# Mutating a nanobody against Tai4

Our target was Tai4, a type VI secretion system amidase immunity protein from Neisseria: MKQMLSIFLLLAIYILPAHAQQDSLLERRKLLQNWGFSHCLYHFGEGKWLKEDVGAASGVYFQAGGHQAPAYQAIKKFINNAMINSKETDSQNNKLIFYKCLKIYNSNEYKRMIKKMDKYS

The starting nanobody, numbered sequentially, was: QVQLQESGGGLVQPGGSLRLSCAASGTILSLSYMGWYRQAPGKERELVASINSRGNTLYAESVEGRFTISRDNVKNTLYLQMNSLKPEDTAMYYCRDFNTNSWGQGTQVTVSS

The two are predicted to dock like this:
Amino acid sequence: MKQMLSIFLLLAIYILPAHAQQDSLLERRKLLQNWGFSHCLYHFGEGKWLKEDVGAASGVYFQAGGHQAPAYQAIKKFINNAMINSKETDSQNNKLIFYKCLKIYNSNEYKRMIKKMDKYS
Amino acid sequence: QVQLQESGGGLVQPGGSLRLSCAASGTILSLSYMGWYRQAPGKERELVASINSRGNTLYAESVEGRFTISRDNVKNTLYLQMNSLKPEDTAMYYCRDFNTNSWGQGTQVTVSS
């Protein structure tokens, strides 16, 4: 009984830290992913109210985030390149910045880039 | 009340270095989200570098690789190490605590060619 209780406590100790670390990693990825969306709207969007709001949102995601500076630089570069290469407009010649930023956010290429940033987390 | 006091500005030649300090009271910098801003004459104030409560940093593209934000938790002081200074870095530099929206009074950096 005493040895069984001791083994149980050791297993609990090992299991709990591993689960907390995994949840923290997935949370850090989501925060970086969302930071990139806010960057996309900030950099390419127009209008004072929009830039103020998405600038504040980027601060929220950065403050909560867990990546080192090279991750943010890589995400900026990826998004800027993807946006420069996007030519879509609608029939009224709108630039569709929100649509394009969201399309990048949902892309498999962006999700793979976010995962690659784990080395800076 | 959070109080922030910048120091370390001055006149420096292009290519030179300066270290700015921001002494803080009424807050614990190791738990704070902090940043350095600059404002050149006739321009809007811009974020140059920031450090979050976990110690991770973010830099403006114009200063990446040249400036380093850091803090000393014992002295409760925020730093900005500025290397390879250029005339376009000339500005009043301010520290900010984002949590309380508190600002220092600023320190002038002048890079003269």

Every structure and binding outcome here was computed, with no measurement behind it.

## N52Q/N56M/Y59L

We began with three mutations in the binder's CDR2. N52 hydrogen-bonded to the target backbone at F62 and G65, N56 rested against target H67, and Y59 contacted target A69 and K76. Predicted affinity fell sharply, so the starting design remained the running best. The variant could not be placed reliably; perhaps the longer glutamine overshot the backbone partners of N52.

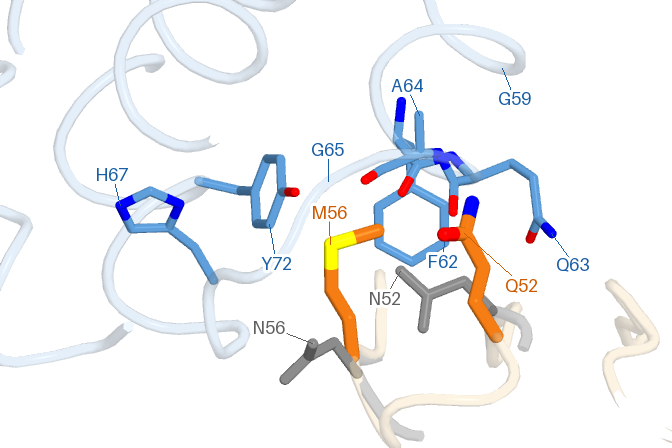
N52Q/N56M on the earlier pose, with old side chains gray, new ones orange, and target residues, including F62, G65 and H67, blue. Throughout, dashed lines are the polar contacts of just the one model drawn; only those that persist from model to model count as bonds in the text.

## R54D/N56D/Y59F

Aspartates replaced binder R54, which grazed target A64 through G66, and N56, beside target H67, while Y59, on target A69, lost its hydroxyl. This variant was predicted to bind far more weakly. Its contacts were uncertain, but negative charges may have been unwelcome near the target loop's backbone carbonyls.

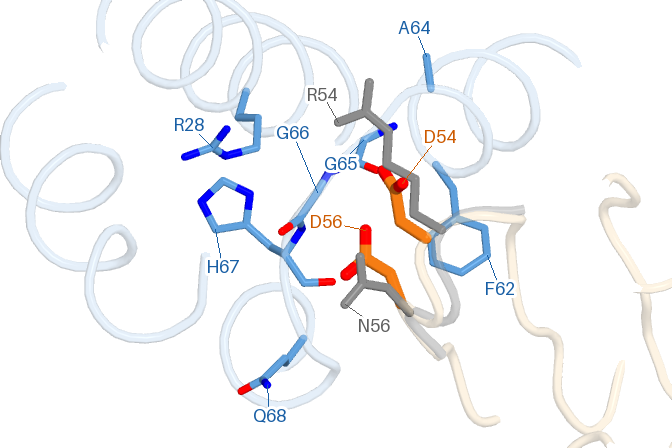
R54D/N56D on the earlier pose, near target G65, G66 and H67.

## R54N/T57S/L58V

Here three binder side chains shrank. L58 lay against target W35, F62 and Y72, while R54 and T57 only brushed Tai4. The predicted effect was strongly negative. No dependable pose emerged, though valine may have been too short to reach those aromatic rings.

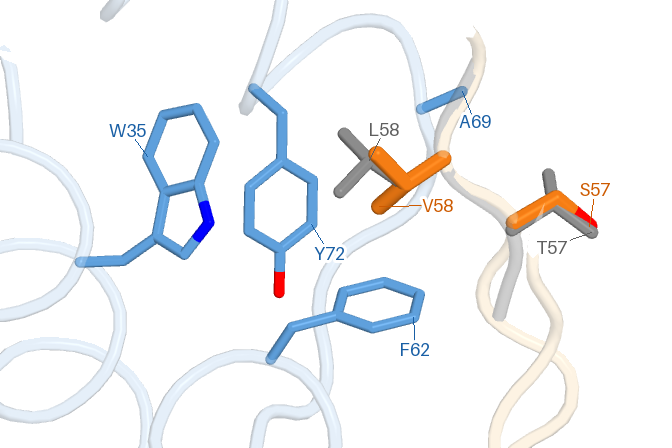
T57S/L58V on the earlier pose, with target W35, F62 and Y72.

## Y33T/S50M/R54G

Binder Y33, nestled against target G59, F62 and Q63, became threonine, and the peripheral S50 and R54 became methionine and glycine. The variant greatly underperformed in silico. Its placement was unclear, but losing a broad aromatic surface was a plausible cost.

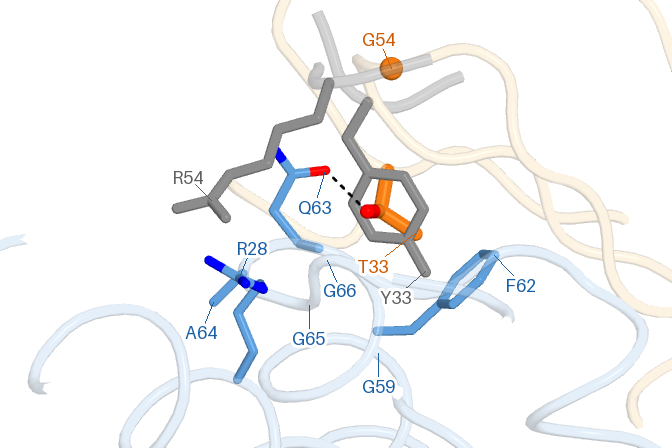
Y33T/R54G beside target G59, F62 and Q63.

## N52A/R54F/L58M

Alanine replaced binder N52, a partner of the target backbone, phenylalanine replaced the lightly engaged R54, and methionine replaced L58 at the target's aromatic patch. Predicted affinity dropped steeply, leaving no trustworthy pose. Alanine's inability to make side-chain hydrogen bonds probably contributed.

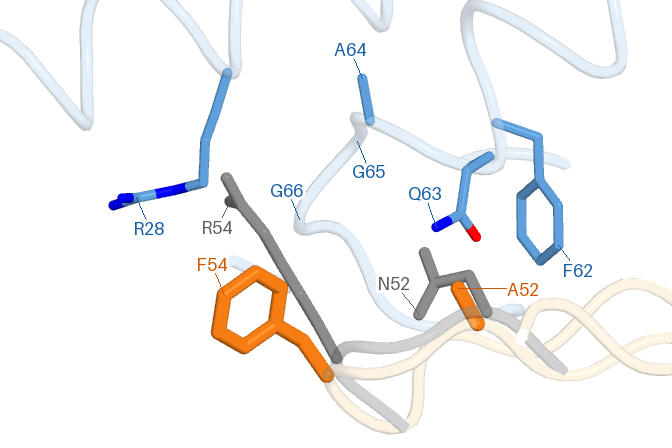
N52A/R54F on the earlier pose, near target F62, Q63 and G65.

## L31N/S32N/N99T

Binder L31 and S32 in CDR1 became asparagines, and N99 in CDR3 became threonine. None had touched Tai4 consistently. The variant was predicted to bind more tightly and became the running best, carrying all three mutations forward. The new residues made no lasting target contacts either, so their contacts did not explain the gain.

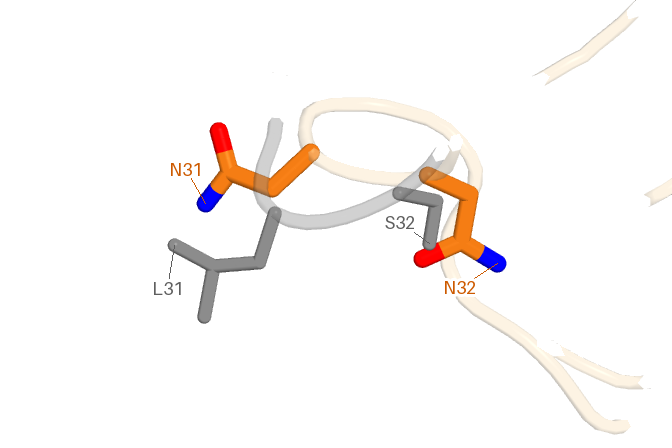
L31N/S32N, with no target residue close enough to draw.

## Y33E/S53H/L58Y

Binder S53, hydrogen-bonded to target Q63 through both backbone and side chain, became histidine. Y33 and L58, both against target F62, became glutamate and tyrosine. Relative to the new running best, predicted affinity plunged. The geometry was unresolved, but crowding or a charge beside F62 could have been responsible.

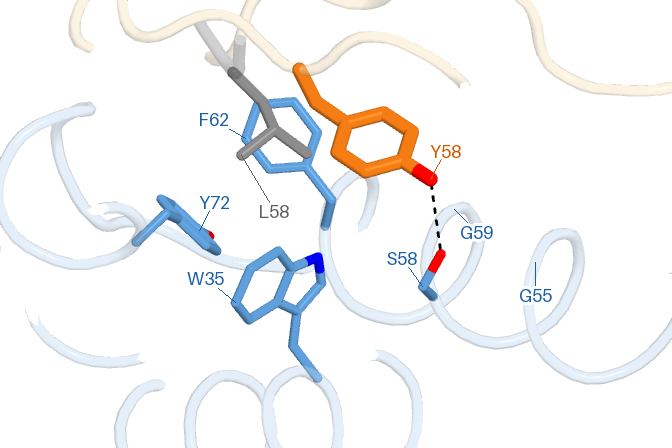
L58Y among target W35, F62 and Y72.

## S50I/I51L/T57M

Binder S50, I51 and T57 each skimmed target F62, and each received a hydrophobic replacement. The variant underperformed badly in silico and had no convincing pose. Added bulk at 50 and 57 may have disturbed the neighbouring contacts.

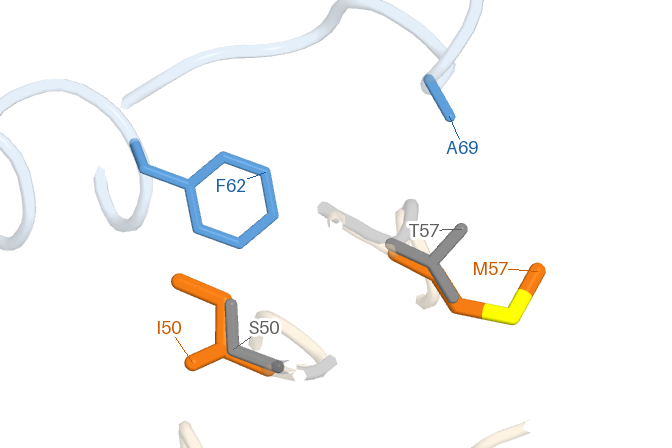
S50I/T57M near target F62 and A69.

## Y33N/N56R/L58N

Asparagines replaced binder Y33 and L58, both partners of target F62, and arginine replaced N56 beside target H67. Binding was predicted to be much weaker. We had no firm structure to inspect, but small polar amides seemed poor cover for an aromatic surface.

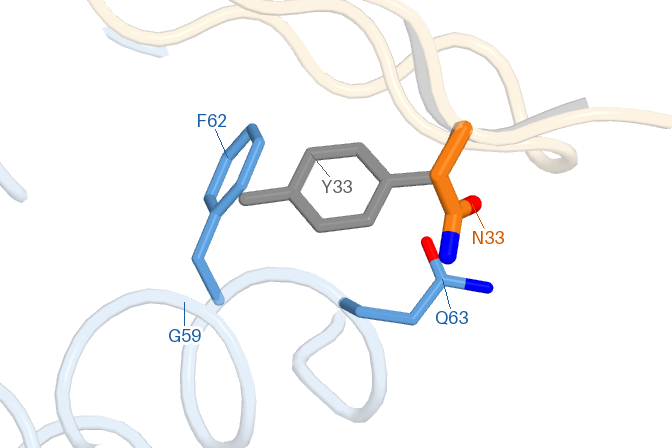
Y33N on the earlier pose, with target G59, F62 and Q63.

## Y33W/N52R/L58D

Around target F62, binder Y33 and the hydrogen-bonding N52 grew larger, while L58 became acidic. The predicted effect was heavily negative. Although the new contacts could not be assigned, burying aspartate against aromatic rings would likely have been costly.

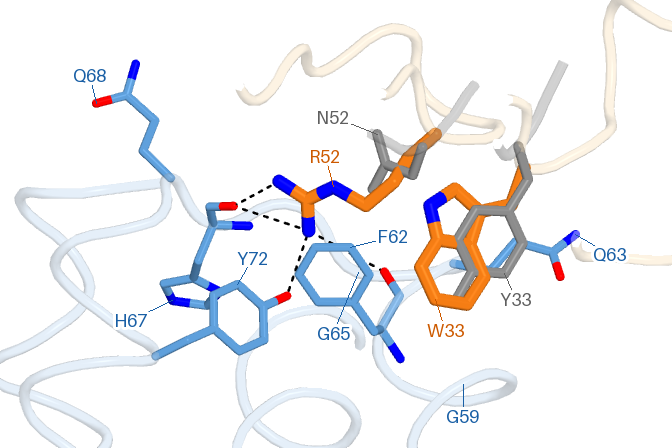
Y33W/N52R near target F62, Q63 and G65.

## Y33L/I51F/R54Q

Leucine took over from binder Y33 against target G59, F62 and Q63, while I51 and R54, both marginal contacts, became phenylalanine and glutamine. Predicted affinity fell a long way, and the pose was indeterminate. Perhaps leucine could not reproduce the ring's flat face.

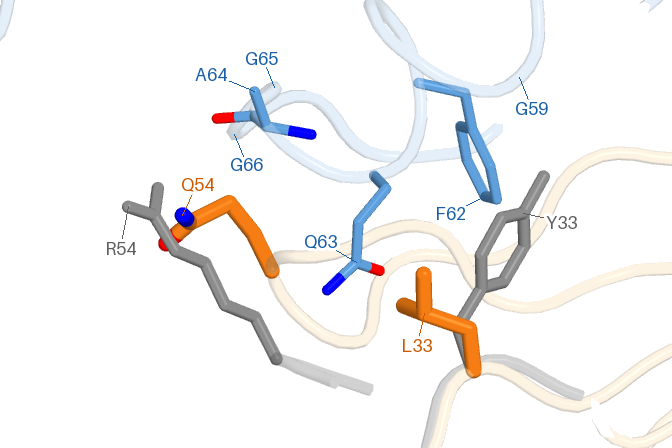
Y33L/R54Q on the earlier pose, beside target F62, Q63 and G65.

## Y33F/R54L/Y59F

Two binder tyrosines lost their hydroxyls, Y33 by target Q63 and Y59 by target A69, and R54, at the edge of target G65, became leucine. The variant underperformed by a wide margin in silico. Without a credible pose, we could only suspect that a hydroxyl or the arginine mattered.

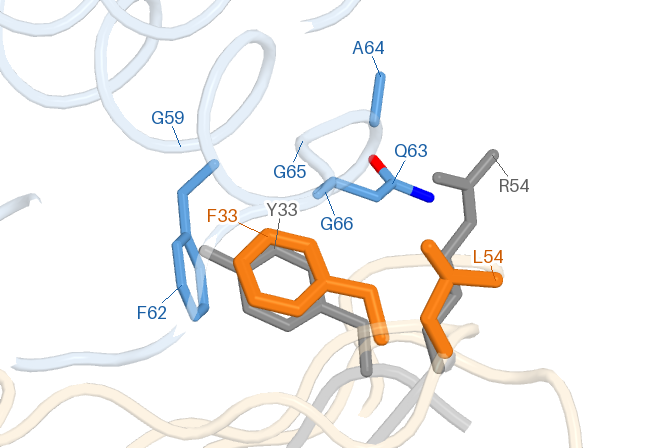
Y33F/R54L with target F62, Q63 and G65.

## Y33F/S50T/N52S

These were chemically modest mutations around target F62, which binder Y33 leaned on, S50 grazed and N52 hydrogen-bonded. The variant was predicted to bind much more weakly. Its orientation stayed uncertain, but serine may have fallen short of the target backbone.

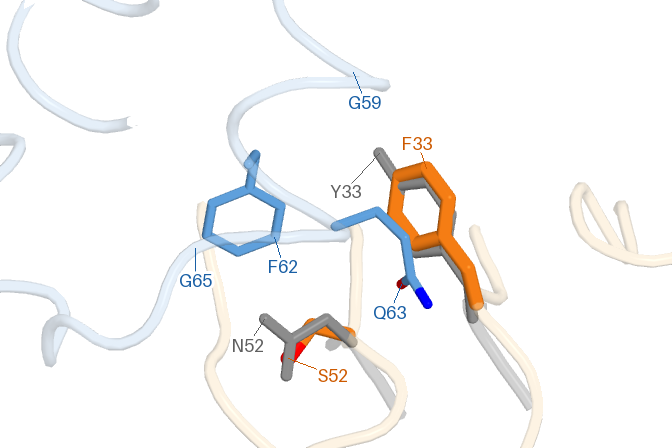
Y33F/N52S beside target G59, F62 and Q63.

## R54K/T57I/L58A

At the binder's fringe contacts, R54 kept its charge as lysine and T57 became isoleucine. L58, on target W35, F62 and Y72, became alanine. The predicted effect was large and negative, with no settled binding mode. Alanine probably left those rings poorly covered.

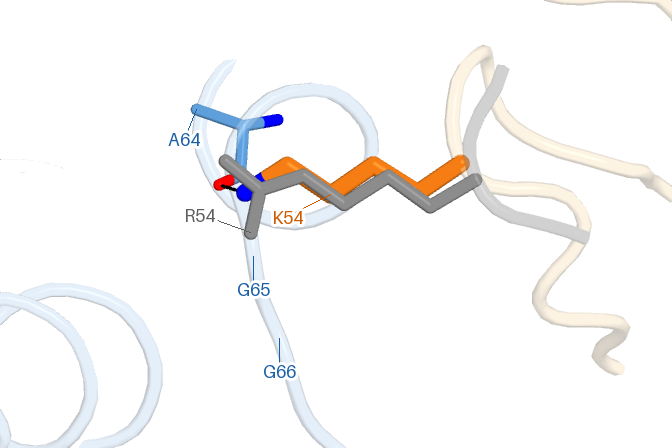
R54K near target A64, G65 and G66.

## Y33N/S53Y/T57E

Binder Y33 and S53, both touching target Q63, became asparagine and tyrosine, and T57, grazing target F62, A69 and Y72, became glutamate. Predicted affinity fell far below the running best. The contacts were undefined, though tyrosine seemed unlikely to preserve serine's close hydrogen bonding.

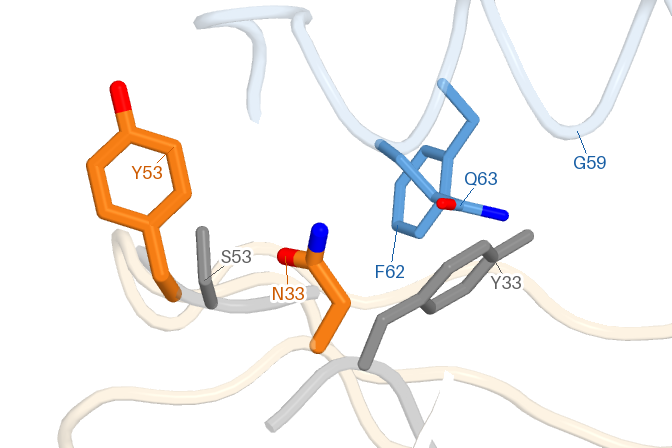
Y33N/S53Y with target G59, F62 and Q63.

## Y33S/S50F/S53Y

This variant removed the binder's ring at Y33 and added rings at S50 and S53, beside target F62 and Q63 respectively. It underperformed severely in silico and gave no reliable complex. Aromatic bulk apparently could not simply be moved around this surface.

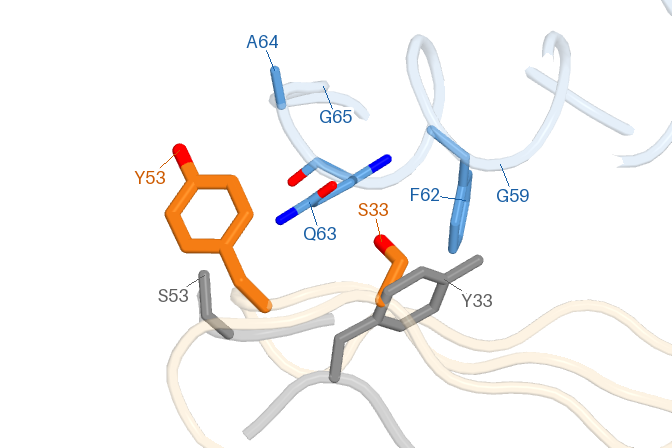
Y33S/S53Y near target F62, Q63 and A64.

## L29I/M34V/Y59L

Binder L29 and M34, neither in regular contact with Tai4, became isoleucine and valine. Leucine replaced Y59, which rested on target A69 and hydrogen-bonded through its own backbone to target K76. Predicted affinity rose, making this variant the running best.

L59 lost the A69 packing but kept the backbone bond. Elsewhere, binder N56 gained a hydrogen bond to the target's H67 backbone, and binder E64 a salt bridge with target K76. These may have supplied the gain, though no single mutation could be credited. Recall that Y59L also appeared in the first variant, which suggested that N52Q or N56M caused that loss.

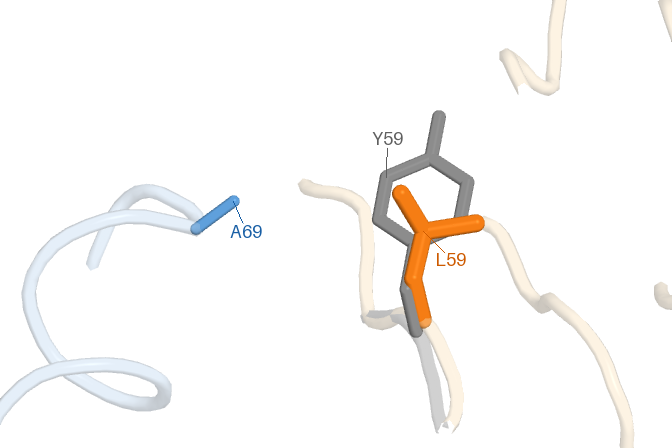
Y59L beside target A69.

## What the predictions favored

The overall best design carried L29I/L31N/S32N/M34V/Y59L/N99T and was predicted to bind far more tightly than the start, with moderate confidence in its interface: QVQLQESGGGLVQPGGSLRLSCAASGTIISNNYVGWYRQAPGKERELVASINSRGNTLLAESVEGRFTISRDNVKNTLYLQMNSLKPEDTAMYYCRDFTTNSWGQGTQVTVSS

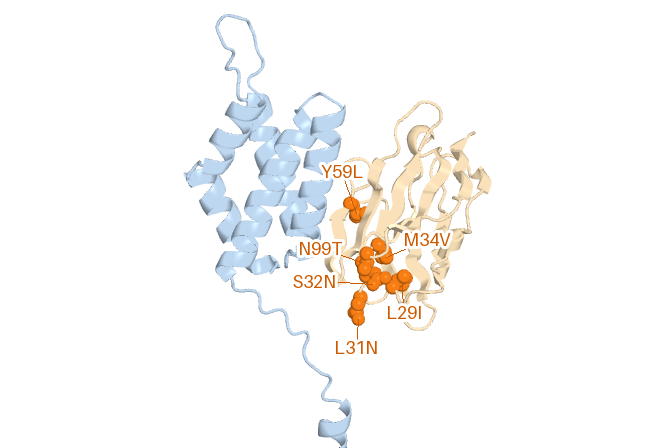
The final complex, with the target pale blue, the binder pale orange and mutated side chains as orange spheres.

So what did Tai4 want from a binder? The predictions favored tyrosine at binder position 33, against target G59, F62 and Q63, and leucine at 58, against target W35, F62 and Y72. Around these they favored compact polar side chains: N52 bonded to the target's F62 backbone, S53 to its Q63, and N56 to its H67 backbone. Binder R54 and E61 added hydrogen bonds to the target's G65 backbone and N80 respectively. Target K76 engaged both the binder's acidic E64 and its backbone at 59, where no ring was required.

Mutations always came in threes, so individual preferences remained inferences. Still, every variant that altered binder position 33 or the stretch from 50 to 58 lost heavily in predicted affinity. The predictions favored avoiding extra bulk, truncation and new charges there, and making changes outside that core.